Mutating a minibinder against TsaB

The starting design was a 69-residue minibinder that laid its second and third helices against a largely helical face of TsaB, the type 1 dimerization subunit of the tRNA (adenosine(37)-N6)-threonylcarbamoyltransferase complex from Rhodobacterales.

Target sequence: MPPNQYVLAFDTSAAHCAVSLFINGECFDERIEPMVKGQAERLFPLCEKILTLANISWRKLDAIGVCIGPGNFTGVRVGVSAARGLSLSLKIPAIGISRLEAMALDSKSKASVIMDARQDKIYIQDFFDGNALNKPKIINTQNADFSIDAIINADDKNIDLFKNVNVPKCTLPNAIARLAINRIGSENSRPAPMYLQEPNADLPKEQPPKLI

Starting binder: MTEYEIKKKRQDKLKKQLEELFPDEPDFVDDLPDDFPPSSDDFDVNDPDGSKSILGHLLNFFQKVLGAL

The predicted pose of the binder on its target:
Amino acid sequence: MPPNQYVLAFDTSAAHCAVSLFINGECFDERIEPMVKGQAERLFPLCEKILTLANISWRKLDAIGVCIGPGNFTGVRVGVSAARGLSLSLKIPAIGISRLEAMALDSKSKASVIMDARQDKIYIQDFFDGNALNKPKIINTQNADFSIDAIINADDKNIDLFKNVNVPKCTLPNAIARLAINRIGSENSRPAPMYLQEPNADLPKEQPPKLI
Amino acid sequence: MTEYEIKKKRQDKLKKQLEELFPDEPDFVDDLPDDFPPSSDDFDVNDPDGSKSILGHLLNFFQKVLGAL
């Protein structure tokens, strides 16, 4: 009998601390705690609670899934740093999942994921059956085609601009775990924050995107 | 020394401790979060070691995971 597969996934890039544990490709438990700040303080207790409920130790984990953004600049780096450190500690892969990919999971046909990028801009990426058709980009909100089939979070301020809206089909920690599971063994480079804004000539290349 | 310089020195110490947890991975610190903006005047006399900062919480996180192995 093959051993069980345990995948822990989390997001700290939004106004929450969200964690899930998947056992053999099925969600065992997930916790989403709303919070404005304190994600770094809450991440370990939430992970430990879920592991305790599953009656497993840290060393049983086979992979880490983590959201790499777009999202709050500091919050993305908290999560990415936690995932990298876990990968090094446990000698398991850490797999970065974009928030846009997670929002598209289980969607059907062509749809565009939309996310507010502040300052009258949006992130946009096109998907077919949940598979990316292009790279994500930032555009001025007024330049968007509001008649497309949009996937957009219910609390996104731009939701009422689009004619044909669906919300994401999965919770964020669920989608991160499922996408990470599908990528175990395929691409195991360390996760890195997703930065979409281009630096100007006077700024560092890693300047964060402007986010809400 | 200003309060900003004291907090920056504490942050640098925490980054060094985090780096030391994984001595064979010198790039580990590359994307560690900053605990404050560059001009921050946040100084917490009740947290002189920075253990309640973002980096302090990450350090404690990894120390607890490593200790559980």

The binder's third helix set Phe61 and Val65 into a hydrophobic patch around target Phe44, Trp58 and Leu86, with Phe62 over target Ala82 and Gly85. Its second helix placed Phe28 against target Arg84, Gly85 and Leu88, while Asp30 and Asp31 formed salt bridges to target Arg190 and Arg84, respectively.

All structures and outcomes here were predicted from models, not measured. Each mutant was made from, and compared with, the best design so far, called the parent sequence. Mutations always refer to the binder.

1. F22Y/D27T/D34T/K64L ranked far lower than the parent sequence. Binder Phe22 had rested on target Gly85, Leu88 and Ser89, Asp27 had made a backbone hydrogen bond with target Arg190, and Lys64 had touched target Phe44. The mutant could not be placed reliably, leaving the cause unresolved.

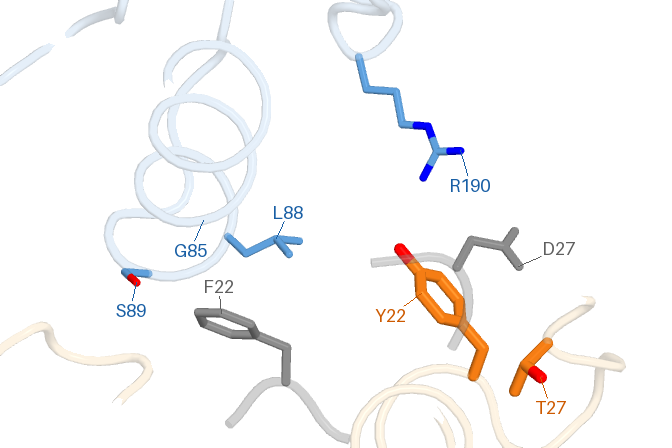
F22Y and D27T overlaid on the earlier pose, with old side chains gray, new ones orange, and target Gly85, Leu88, Ser89 and Arg190 blue. Dashes in these pictures mark polar contacts in a single prediction; a bond that most other predictions lack is treated as absent in the text.

2. E25M/L32V/H57N/F62Y gave a large predicted loss, with no dependable binding mode. Binder Phe62 had covered the small target residues Ala82 and Gly85, where an added hydroxyl might be costly to bury. The other three mutations also altered contacting residues and could have contributed.

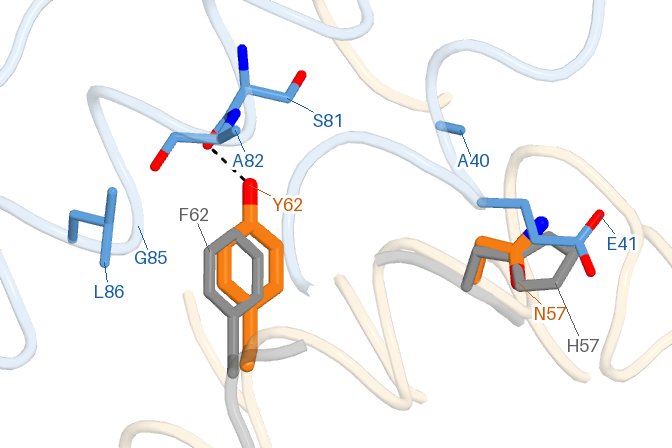
F62Y and H57N with target Ala40, Glu41, Ala82 and Gly85.

3. D31Y/K64L underperformed badly in silico and yielded no trustworthy complex. Binder Asp31 had paired with target Arg84 and made backbone hydrogen bonds with target Arg77 and Ser81. Removing a negative charge beside these arginines plausibly hurt, although the effect of K64L was not separated.

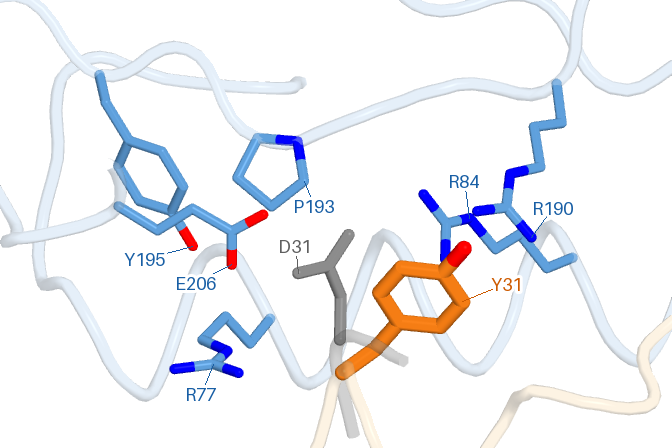
D31Y overlaid on the earlier pose, near target Arg77, Arg84, Arg190 and Pro193.

4. I54K/F61L/F62K/V65W ranked much lower, and its placement was uncertain. All four original side chains had made nonpolar contacts from the third helix. Introducing two charges and a bulky tryptophan probably disrupted that face.

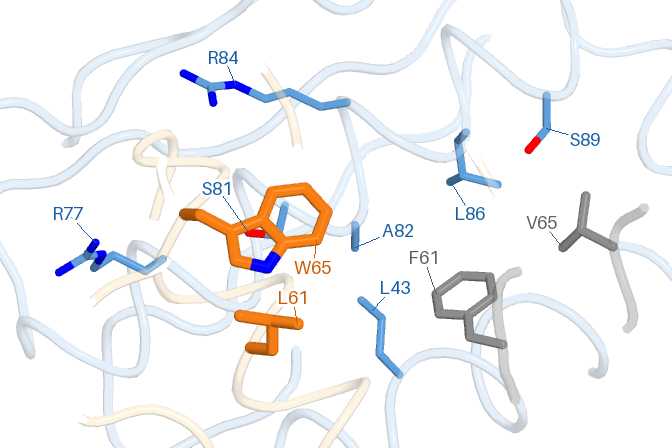
V65W and F61L overlaid on the earlier pose, with target Leu43, Ala82, Leu86 and Ser89.

5. E25D/N60D/F61M/A68S brought a predicted gain and became the parent sequence. Binder Met61 kept the former ring's contact with target Phe44 but exchanged target Leu43, Trp58 and Leu86 for Ala82. The flexible chain may have fitted more comfortably, though the other mutations, whose contacts were unchanged, could also have helped.

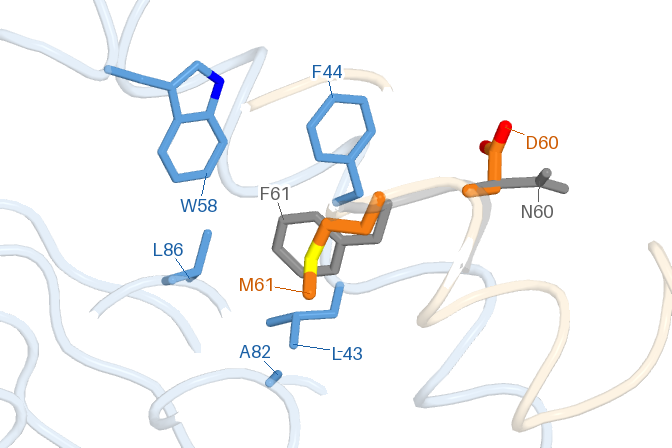
F61M and N60D with target Leu43, Phe44, Trp58, Ala82 and Leu86.

6. D27E/F28R/L32V/L58A produced a steep predicted loss, and no reliable arrangement emerged. Binder Phe28 had lain against target Arg84, where another arginine might be repelled. Shortening binder Leu58 may also have left a gap over target Ala82.

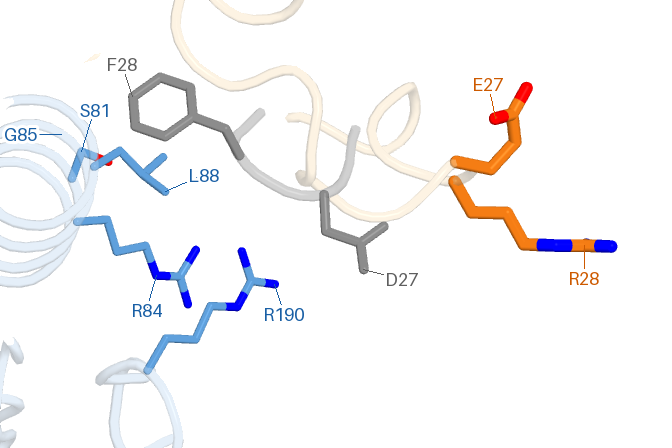
F28R and D27E overlaid on the earlier pose, near target Arg84, Gly85, Leu88 and Arg190.

7. D25I/H57M ranked far below the parent sequence. Binder Asp25 had touched target Leu88, and His57 had met target Ala40 and Glu41. One or both sites may prefer a polar side chain, but the model was too uncertain to show why.

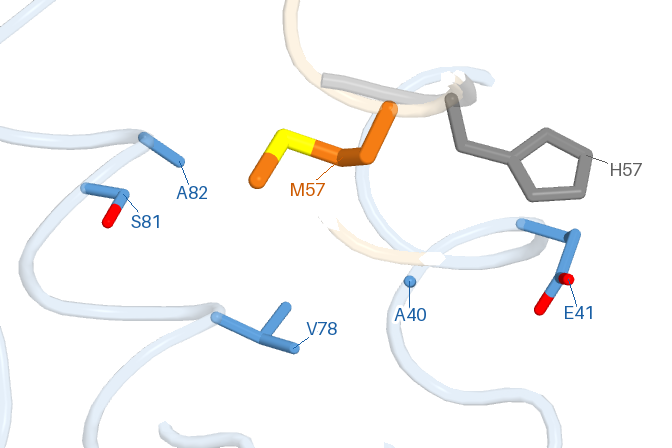
H57M with target Ala40, Glu41, Val78, Ser81 and Ala82.

8. E19A/P33M outperformed the parent sequence in silico and replaced it. Binder Pro33 had contacted target Arg77 and Val78, whereas neither new residue steadily touched the target. The binder shifted: Asp31 took over the salt bridge to target Arg190 from Asp30, Asp27 and Asp30 lost backbone hydrogen bonds, and Asp35 gained one with target Arg77. Removing the proline may have freed the backbone to resettle, although E19A was not tested alone.

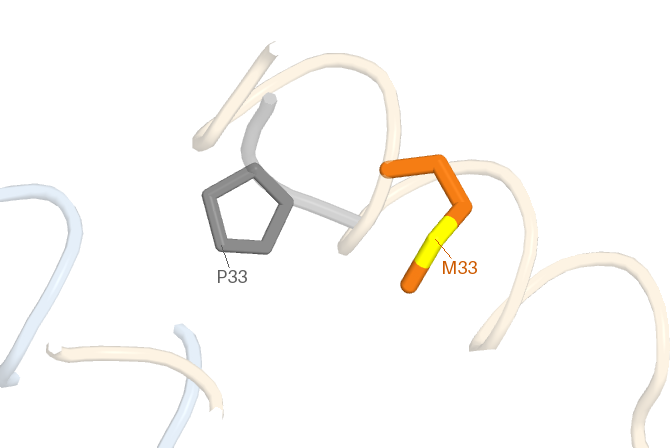
P33M, with the old binder overlaid on the new pose and no target residue near enough to draw.

9. D25S/P38L/S39D/H57K ranked about level and was not kept. Binder Ser25 still met target Leu88, and Lys57 still met target Ala40 and Glu41, suggesting that both sites accepted other polar residues. Leu38 and Asp39 made no lasting contact, and binder Asp31 lost its salt bridge to target Arg190 without an evident net cost.

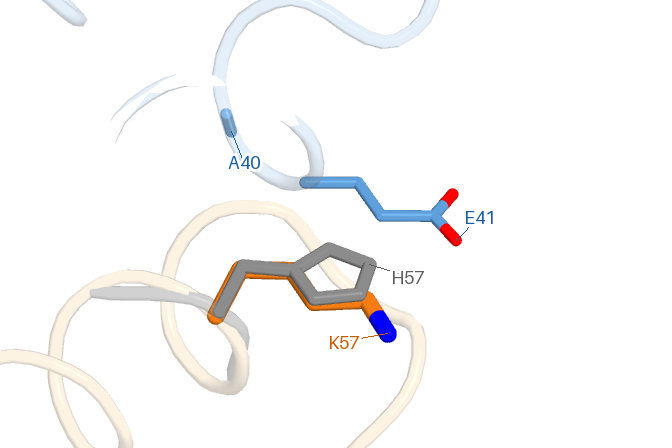
H57K beside target Ala40 and Glu41.

10. R10I/L18F/H57K/F62I led to a large predicted loss. Binder residue 62 traded target Ala82 for Phe44, and the binder moved, separating Asp31 from target Arg84 and both Ile54 and Lys57 from target Ala40. Because Ile10 and Phe18 lay off the interface and H57K had been tolerated in mutant 9, losing the aromatic ring was the likeliest cause.

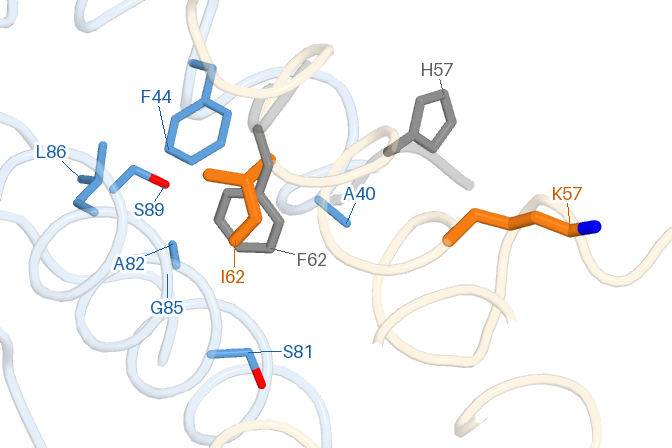
F62I and H57K with target Ala40, Phe44, Ala82 and Gly85.

11. D41V/M61Y/F62Q/V65M strongly underperformed in silico, with no convincing position on the target. Binder Met61, Phe62 and Val65 had together covered the hydrophobic patch and neighboring target Ala82 and Gly85. Two larger side chains and a polar amide probably suited this surface poorly.

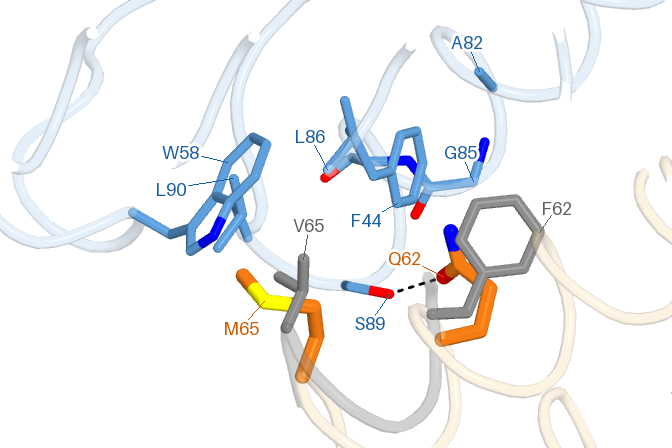
F62Q and V65M with target Phe44, Trp58, Ala82, Gly85, Leu86 and Leu90.

12. R10I/L18F/D30K/S39D ranked higher and was carried forward as the parent sequence. None of these positions held a steady target contact before or after, so contacts did not explain the gain. The presence of R10I and L18F here strengthened the suspicion of F62I in mutant 10.

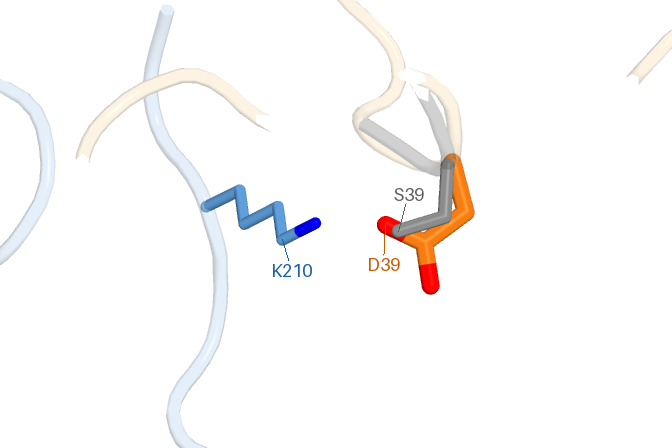
S39D with target Lys210.

13. F22Y/L32N left the ranking essentially unchanged, and the parent sequence was retained. Binder Tyr22 stayed on target Leu88 and added hydrogen bonds to target Ser89 and the Gly85 backbone. Binder Asn32 hydrogen-bonded to target Ser81, which leucine had only grazed. The new bonds may merely have repaid the cost of removing water from polar groups.

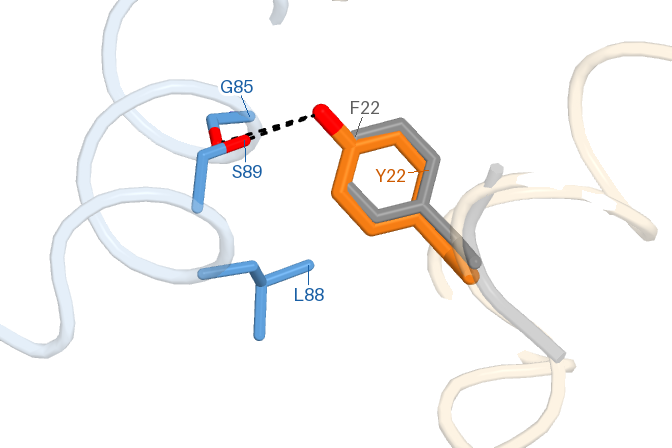
F22Y beside target Gly85, Leu88 and Ser89.

14. F22S/D25W/L66S/S68L ranked far lower. Binder Ser22 lost touch with target Leu88, although Trp25 spread over that area. Binder Ser66 exchanged packing on target Ser89 for a backbone hydrogen bond with target Arg59. Meanwhile, binder Leu69 left target Arg59 and Leu90, and Asp31 lost its salt bridge to target Arg84. These losses apparently outweighed the new contacts.

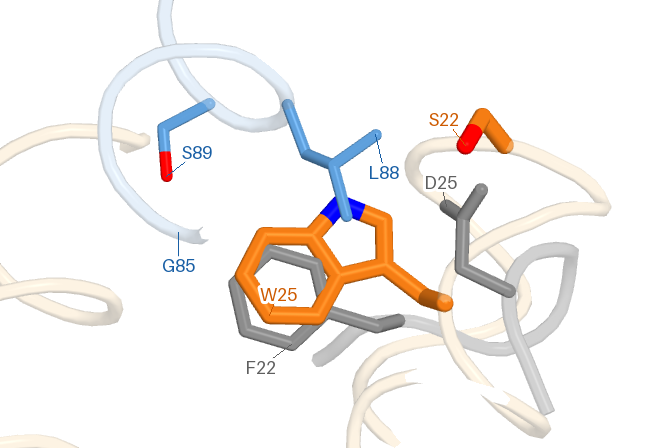
D25W and F22S with target Gly85, Leu88 and Ser89.

15. F28A/D35N/F36L/L69M incurred a heavy predicted loss. Binder Ala28 only brushed target Leu88, where phenylalanine had also covered target Arg84 and Gly85. Binder Asn35 gained hydrogen bonds and packing, Leu36 moved from target Val78 to Ser81, and Met69 kept the same partners. The additions seemingly could not make up for the missing aromatic rings.

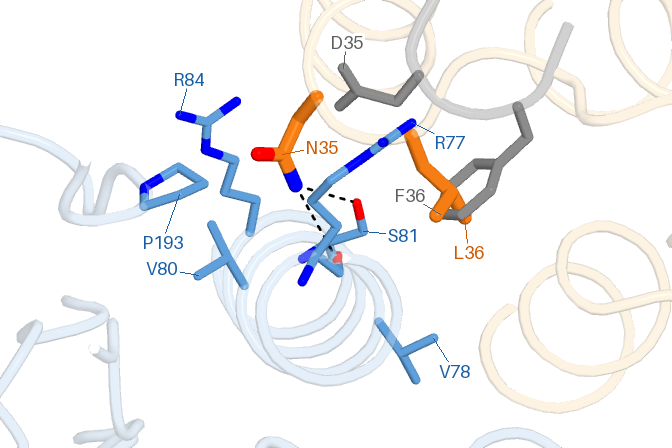
D35N and F36L, with the old binder overlaid on the new pose, near target Arg77, Val78, Ser81 and Arg84.

16. F28L/D39S/I54M/F62D underperformed in silico. Binder Leu28 no longer reached target Gly85, and both Asp62 and Met61 lacked the earlier contact with target Ala82. Binder Met54 added target Thr74 and Asp25 paired with target Arg190, but thinner packing and a charge on a nonpolar surface probably mattered more.

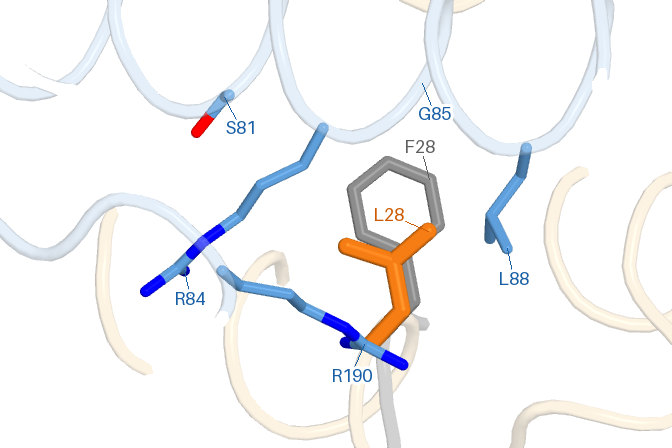
F28L with target Ser81, Arg84, Gly85, Leu88 and Arg190.

17. F22Y/F28W/F62M/L69W ranked lower. Binder Trp28 preserved the phenylalanine's contacts, and Tyr22 hydrogen-bonded to target Ser89. However, binder residues 61 and 62 exchanged target Ala82 for Leu86, Trp69 missed target Leu90, and Asp31 parted from target Arg84. Any of these changes could have contributed.

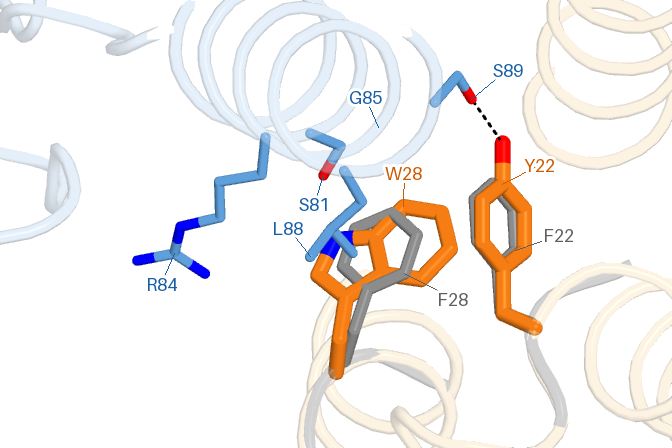
F28W and F22Y with target Arg84, Gly85, Leu88 and Ser89.

The best design was mutant 12, which accumulated R10I/L18F/E19A/E25D/D30K/P33M/S39D/N60D/F61M/A68S. It ranked far higher than the starting design, and its interface was predicted with confidence.

Final binder: MTEYEIKKKIQDKLKKQFAELFPDDPDFVKDLMDDFPPDSDDFDVNDPDGSKSILGHLLDMFQKVLGSL

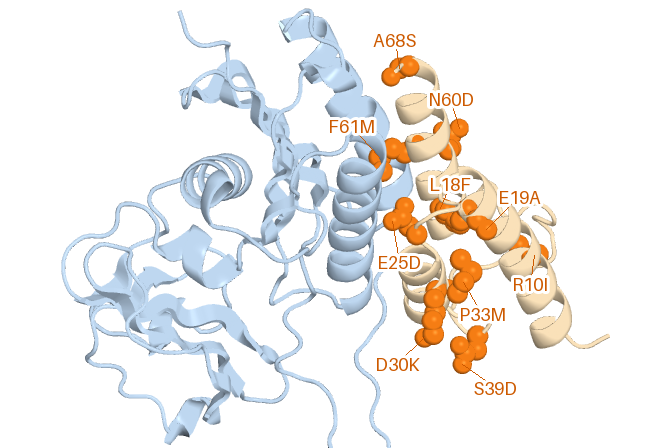
The final complex, with the target pale blue, the binder pale orange and side chains that differ from the start as orange spheres.

For this target, the predictions favored a nonpolar helical face: binder Met61 on target Phe44 and Ala82, compact Val65 in the hydrophobic patch, and Ile54, Leu58, Leu66 and Leu69 alongside. They also favored phenylalanine at binder positions 28 and 62, probably because target Gly85 lets flat rings approach its helix closely. Every mutant replacing either ring ranked lower, although each carried other mutations too.

Beside this core, the favored design offered acidic Asp31 to target Arg84 and Arg190, with binder Asp35 and Phe36 against target Arg77 and no proline at position 33. Polar residues suited binder positions 25 and 57, and either phenylalanine or tyrosine suited position 22. The predictions argued against charging or crowding the nonpolar face, losing the salt bridge to target Arg84, and giving up aromatic packing for extra hydrogen bonds.